# Fitting a nanobody to an Asp23/Gls24 family protein

An exposed strand edge beside a helix poses a mixed chemical problem: a binder must pair with backbone groups, cover hydrophobic side chains and accommodate nearby charges. Here that site belongs to an Asp23/Gls24 family envelope stress response protein from Pseudonocardiaceae.

Target sequence: MSATGAEVIADAVAAAVRACPAVAGLHGGRYGEVATYLPGRAVLGVRVTDEEVSVHVVGRYPASITEIAGQVRTAVRAVVADRLVSVTVEDLAVTESRHP

Starting nanobody: QVQLVESGGGLVQAGDSLRLSCAASGRTSSIKAMAWFRQAPGKEREFVAAIFIAEEVTYYADSVRGRFTISKDNAKNTVNLRMNSLKSEDTAIYYCAAALEDDFFRIRGQEGSDYWGQGTQVTVSS

Here is the predicted structure of the unmutated complex.
Amino acid sequence: MSATGAEVIADAVAAAVRACPAVAGLHGGRYGEVATYLPGRAVLGVRVTDEEVSVHVVGRYPASITEIAGQVRTAVRAVVADRLVSVTVEDLAVTESRHP
Amino acid sequence: QVQLVESGGGLVQAGDSLRLSCAASGRTSSIKAMAWFRQAPGKEREFVAAIFIAEEVTYYADSVRGRFTISKDNAKNTVNLRMNSLKSEDTAIYYCAAALEDDFFRIRGQEGSDYWGQGTQVTVSS
Repeated sequence: MSATGAEVIADAVAAAVRACPAVAGLHGGRYGEVATYLPGRAVLGVRVTDEEVSVHVVGRYPASITEIAGQVRTAVRAVVADRLVSVTVEDLAVTESRHP
Repeated sequence: QVQLVESGGGLVQAGDSLRLSCAASGRTSSIKAMAWFRQAPGKEREFVAAIFIAEEVTYYADSVRGRFTISKDNAKNTVNLRMNSLKSEDTAIYYCAAALEDDFFRIRGQEGSDYWGQGTQVTVSS
């Protein structure tokens, strides 16, 4: 995949995933090992090949794994219709106790 | 009421790949998640990877993220662990586990799984 093609896809996927209500953010792994590496920058938590788009997210507690997966897959498929979508949940962002 | 049988272990050299399989039988429709754990000599059993069956969502321990891939077979009763770029530190008995509950935080602990396989040995020589 050309750098230009991967750049466009990775940015669009990242933006779509960040907009999901059940997603607190993208996660590149402990060492940044999950990313699309571009000249002078990286799109963390998104990996793009000709066959697959992989996203690694932090879910927003108390959203269920079902809610997170559904929103993320829908968002990614709207950007890249013809590839497999792999979803990894790295953590859930836990909200502190709410006031009564 | 669920039986788990691991296969695919063996002796390999550092840098090699290996694929483990876990076949589930019995009341498999009740399984919500499956996981791999491992235990190295002199260490406690540690979490490796999990997959939530219906959602096909994965989670990985830091030490294996990017090198190992957990996936389910289209047959629905088998979960695989493809281990790439193996290191001597990956030497361990690998255990398959199954959970009846869909709980992201509990699946990482031994108490979060209800059924366990017998284990399969993976040895990575330098």

The nanobody's CDR2 runs along target strand residues V87 to V89 and reaches the helix carrying target I65, while CDR3 lies against target I65 and L92. Numbering is sequential along each chain, not an antibody scheme, and residues are the binder's unless marked as the target's.

All structures and changes in binding are computed predictions, with nothing measured. Each variant is compared with the reference, the best design so far, and its mutations are dropped unless it takes that place.

## 1. F104L and F105M

What happens when CDR3 takes both F104L and F105M?

Prediction: Modelled affinity decreases sharply. F104 rests against target I65, V89, D91 and L92, whereas leucine reaches only the last. M105 still meets target Y61 and L92. Reduced coverage is a plausible cause, though neither mutation is isolated.

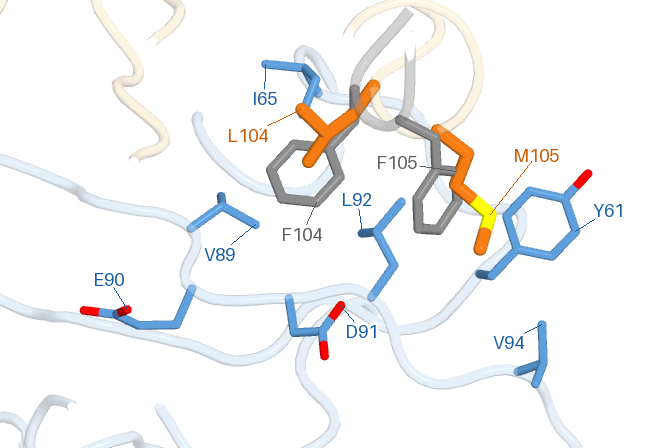
F104L and F105M near target Y61, I65, V89 and L92, with old side chains gray, new ones orange and target residues blue. In every panel, a dashed line is a polar contact in that particular model; the description keeps to bonds found in a majority of the models.

## 2. F104W

How does a larger CDR3 ring, F104W, fare?

Prediction: The variant is expected to be a weaker binder. Tryptophan keeps phenylalanine's partners and adds target E90, so lost contact is not the explanation. Its bulk may fit less comfortably.

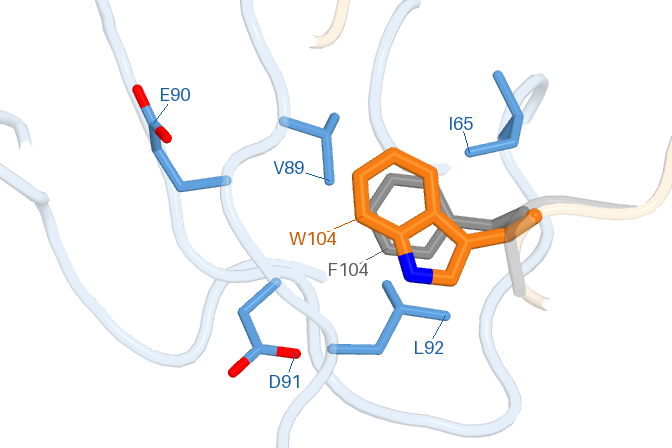
F104W beside target I65 and V89 to L92.

## 3. T58S

What does T58S do in CDR2?

Prediction: Computed affinity decreases. Serine preserves the backbone pairing with target V87 and V89 and the hydrogen bond to target T88. The contacts offer no explanation, but losing threonine's branch may loosen the strand.

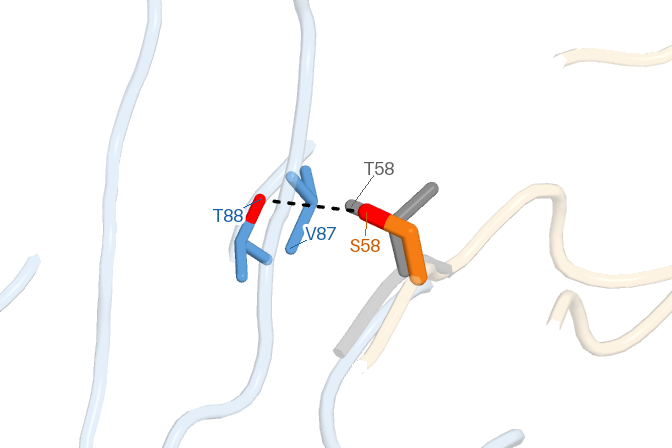
T58S beside target V87 and T88.

## 4. E56P

How does CDR2 respond to E56P?

Prediction: Expected affinity decreases greatly. E56 makes a backbone hydrogen bond to target R73, while the proline variant cannot be placed reliably on the target. Proline's constrained backbone may distort the loop.

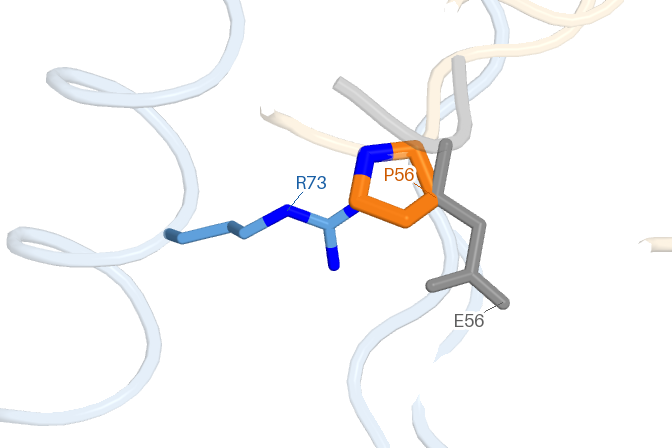
E56P near target R73.

## 5. D102Q

What follows from D102Q in CDR3?

Prediction: Modelled affinity increases, and this variant becomes the reference. Aspartate only grazes target I65, whereas glutamine settles against it. A longer, uncharged side chain probably suits this hydrophobic neighbour better.

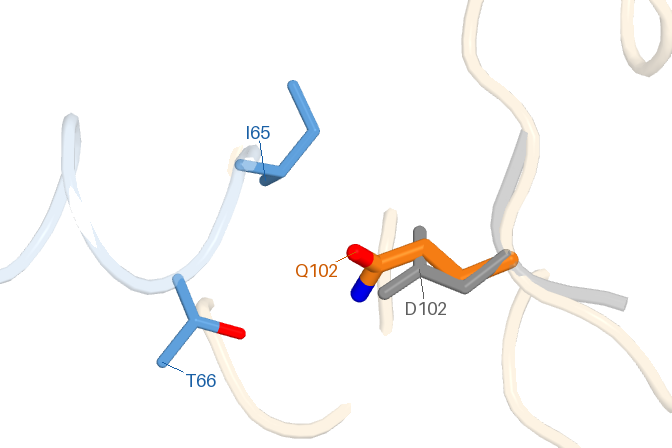
D102Q beside target I65 and T66.

## 6. Y59H

Does the CDR2 mutation Y59H help or hurt?

Prediction: A much weaker binder is expected. Tyrosine lies against target E90, but the histidine variant yields no dependable binding arrangement, leaving the cause unclear.

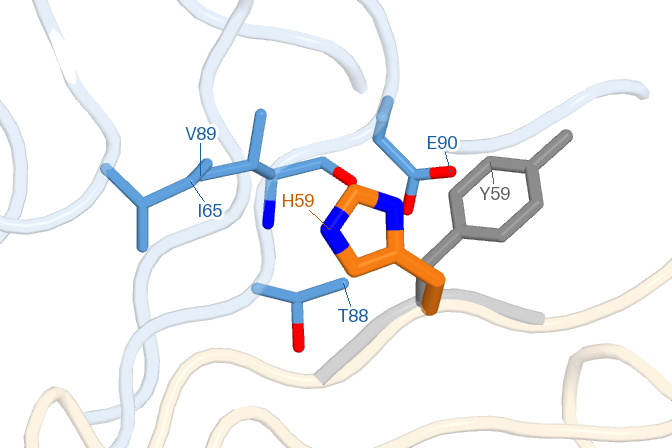
Y59H laid onto the earlier design's pose, near target T88, V89 and E90.

## 7. E56R

What comes of reversing a CDR2 charge with E56R?

Prediction: Computed affinity decreases. The backbone hydrogen bond to target R73 survives, and F105 gains contact with target Y61. Repulsion between the new arginine and target R73 could account for the decline.

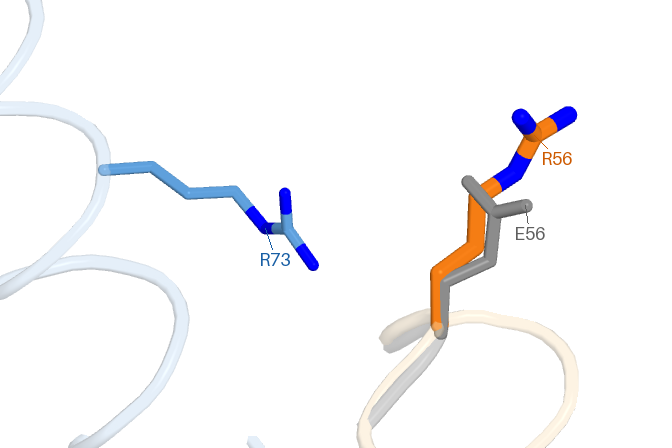
E56R near target R73.

## 8. Y59W

How does Y59W, in CDR2, compare with the reference?

Prediction: Modelled affinity decreases steeply. Where tyrosine sits against target E90, tryptophan merely brushes target V89 and E90. The larger ring apparently cannot settle along the strand.

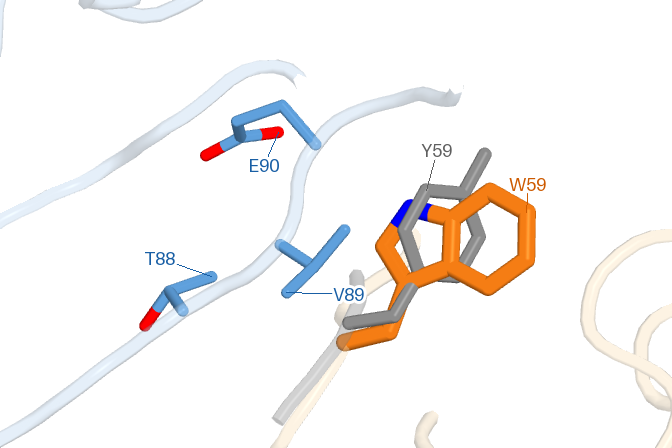
Y59W beside target T88, V89 and E90.

## 9. F104W and F105P

What if CDR3 combines F104W with F105P?

Prediction: This should be a far weaker binder. The original phenylalanines cover the surface around target I65 and L92, while the variant's placement is uncertain. Since F104W alone costs less on an earlier reference, proline probably adds damage, perhaps by reshaping the loop.

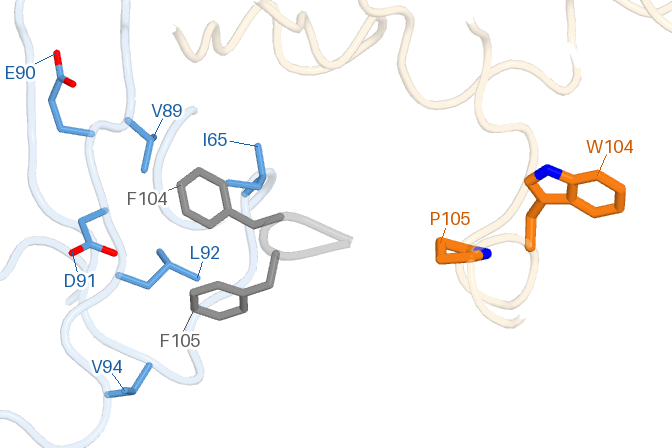
F104W and F105P laid onto the earlier design's pose, near target I65, V89 and L92.

## 10. V57I

Does one extra carbon in CDR2, through V57I, matter?

Prediction: Expected affinity decreases substantially. Isoleucine retains valine's contacts with target I65, V89 and V87 and adds target A69. Between helix and strand, the extra volume may cause crowding.

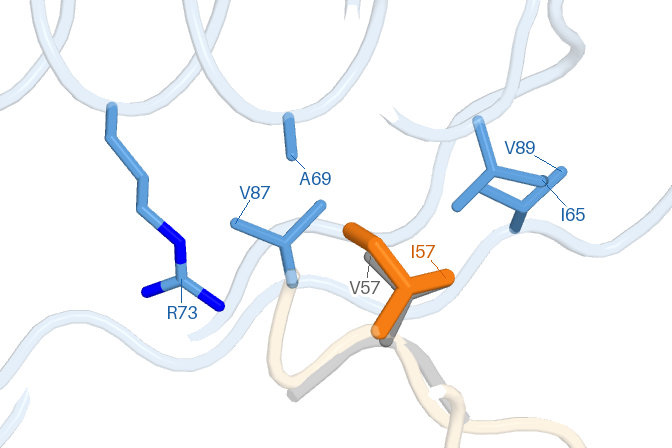
V57I among target I65, A69, V87 and V89.

## 11. E55D

What is the effect of shortening a CDR2 acid with E55D?

Prediction: The variant is expected to bind much more weakly. Aspartate keeps the packing with target I65 and T66 and the hydrogen bonds to target T66 and R73, but loses target A69. With charge unchanged, reach seems to matter.

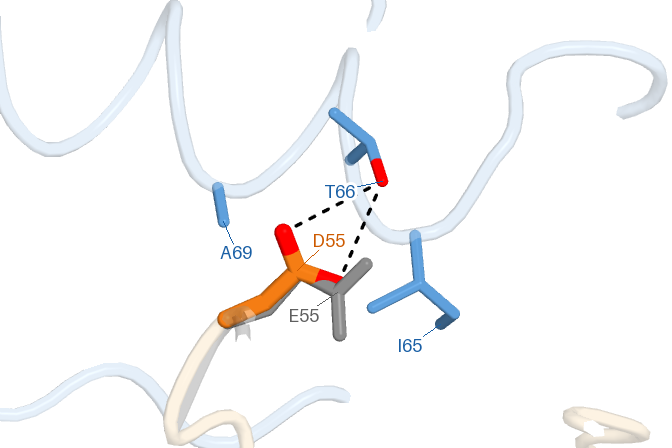
E55D beside target I65, T66 and A69.

## 12. F104M

How does CDR3 fare with F104M?

Prediction: Computed affinity decreases markedly. Phenylalanine spans target I65, V89, D91 and L92, but no trustworthy complex emerges with methionine. A flexible chain may be a poor substitute for the flat ring.

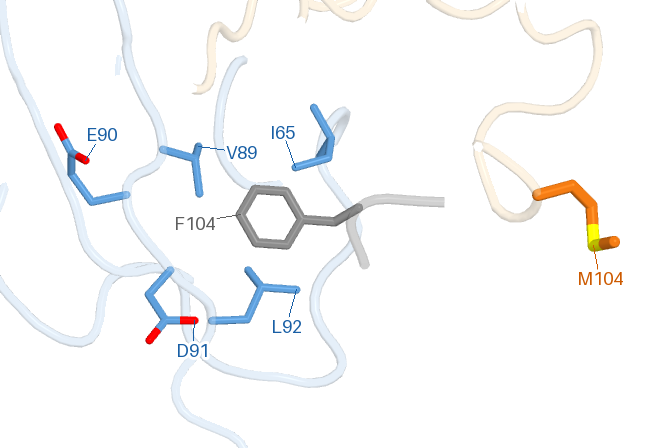
F104M laid onto the earlier design's pose, near target I65 and V89 to L92.

## 13. T58N and S113Y

What do T58N in CDR2 and S113Y in CDR3 do together?

Prediction: A stronger binder is expected, and both mutations join D102Q in the reference. N58 keeps the backbone pairing, trades the hydrogen bond to target T88 for packing, and hydrogen-bonds to target S86. F105 regains target Y61. Position 113 has no persistent target contact before or after, which points toward N58, although the two effects cannot be separated.

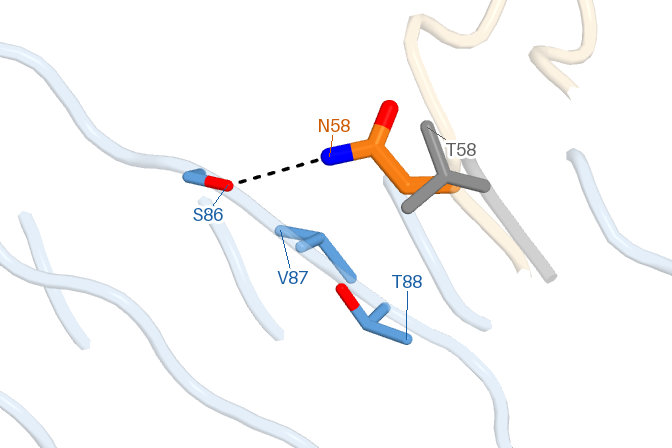
T58N beside target S86, V87 and T88.

## 14. V57T and Y59R

Where does the CDR2 pair V57T and Y59R lead?

Prediction: Modelled affinity decreases heavily. T57 keeps target I65 and V89 but exchanges target A69 for target V87 and T88. R59 replaces packing against target E90 with a hydrogen bond to its backbone. Either a hydroxyl in hydrophobic surroundings or the missing ring could be responsible.

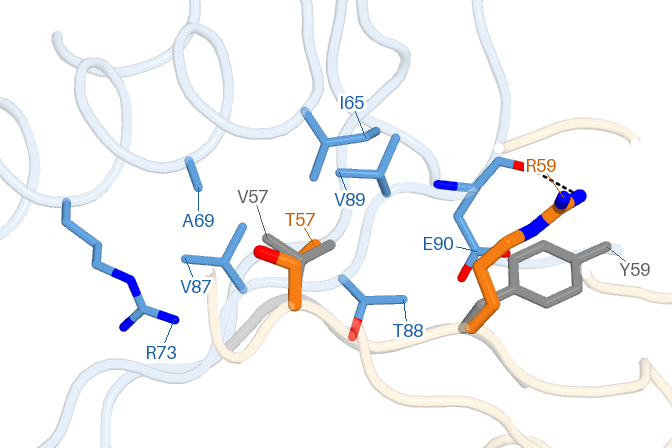
V57T and Y59R near target I65, A69 and V87 to E90.

## 15. F52R

What does F52R bring to CDR2?

Prediction: Expect a far weaker binder. Arginine touches target I65 as phenylalanine does, but a charge probably suits that nonpolar surface poorly. Target E90 also loses Y59 and gains F104, suggesting a shifted interface.

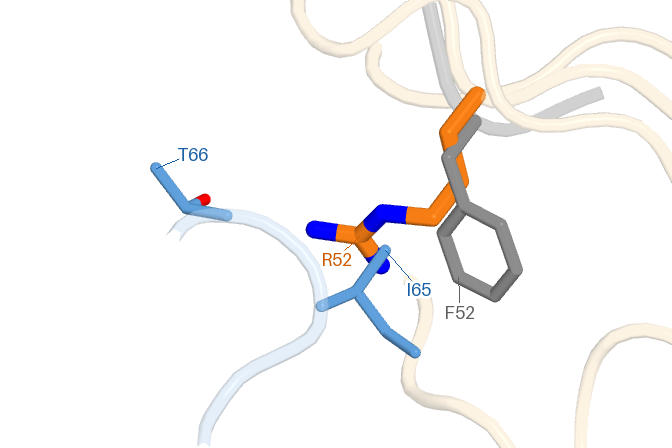
F52R beside target I65 and T66.

## 16. Y59H

What does Y59H do in CDR2 of the current reference?

Prediction: Computed affinity increases, and the mutation is carried forward. Histidine keeps tyrosine's contact with target E90 and adds a hydrogen bond to the backbone of target V89. Only T58N and S113Y distinguish this design from variant 6, so context matters. Perhaps the adjacent N58 helps position the ring.

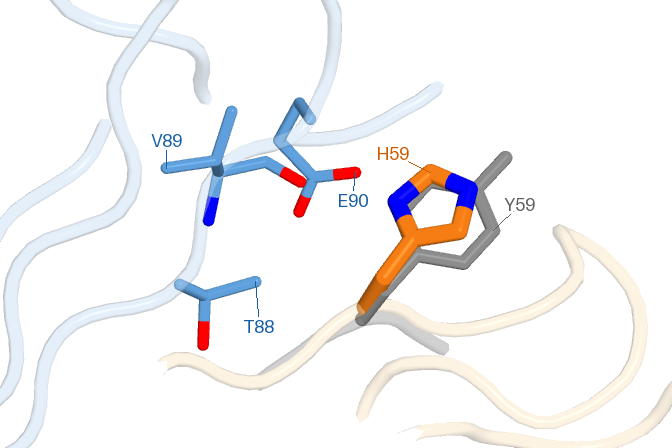
Y59H beside target T88, V89 and E90.

## 17. E55Y and N58F

How does CDR2 take the aromatic pair E55Y and N58F?

Prediction: Expected affinity decreases sharply. Y55 loses target I65 and the hydrogen bond to target T66. F58 maintains the backbone pairing and touches target S86 as well as target T88, while framework R65 loses packing with target E33. A poorer grip on the helix is plausible, but either mutation may contribute.

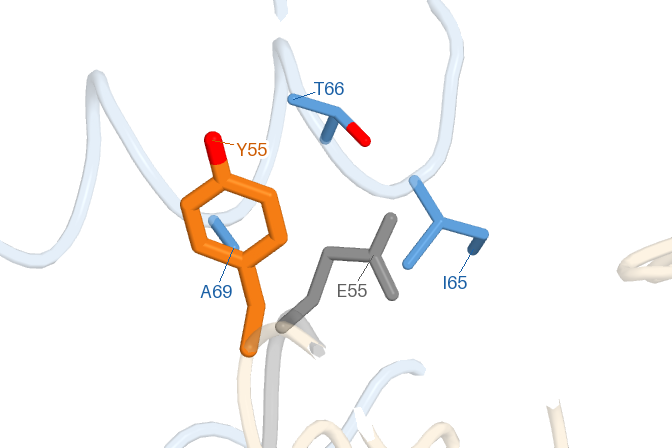
E55Y beside target I65, T66 and A69.

## The resulting design

The best design is variant 16, carrying T58N, Y59H, D102Q and S113Y. It is predicted to be a much stronger binder than the start, and its interface is modelled with confidence.

Final sequence: QVQLVESGGGLVQAGDSLRLSCAASGRTSSIKAMAWFRQAPGKEREFVAAIFIAEEVNHYADSVRGRFTISKDNAKNTVNLRMNSLKSEDTAIYYCAAALEQDFFRIRGQEGYDYWGQGTQVTVSS

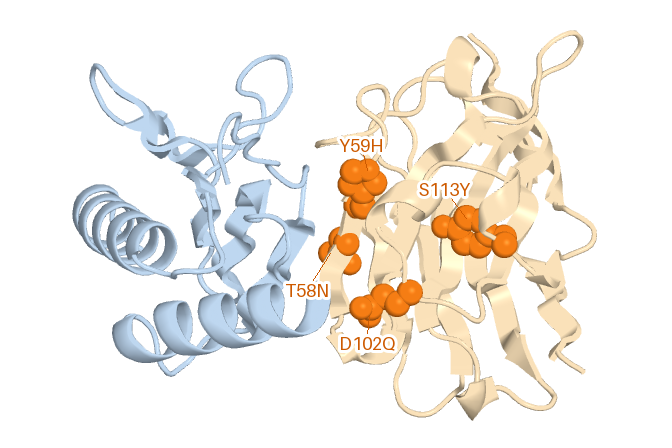
The final complex, with the target pale blue, the binder pale orange and side chains that differ from the start as orange spheres.

## What this target wants

Around target I65, the predictions favor closely fitted, uncharged side chains: phenylalanine at 52 and 104, valine at 57 and glutamine at 102. F105 extends the cover to target Y61 and L92. Along the helix, they favor glutamate at 55, long enough to reach target A69, and at 56, near target R73.

On the strand, position 58 pairs with the backbone of target V87 and V89. The preferred combination is N58 with H59, whose benefit appears only with N58 and Y113 present. Framework Y60, D62 and R65 also meet the target, the last through salt bridges to target E33 and E90, but remain untested.

The predictions disfavor proline at 56 and probably 105, arginine at 52 or 56, tryptophan at 59 or 104, and nonaromatic replacements for F104. Even the conservative V57I, E55D and T58S lower predicted affinity, so similar chemistry does not guarantee a similar fit.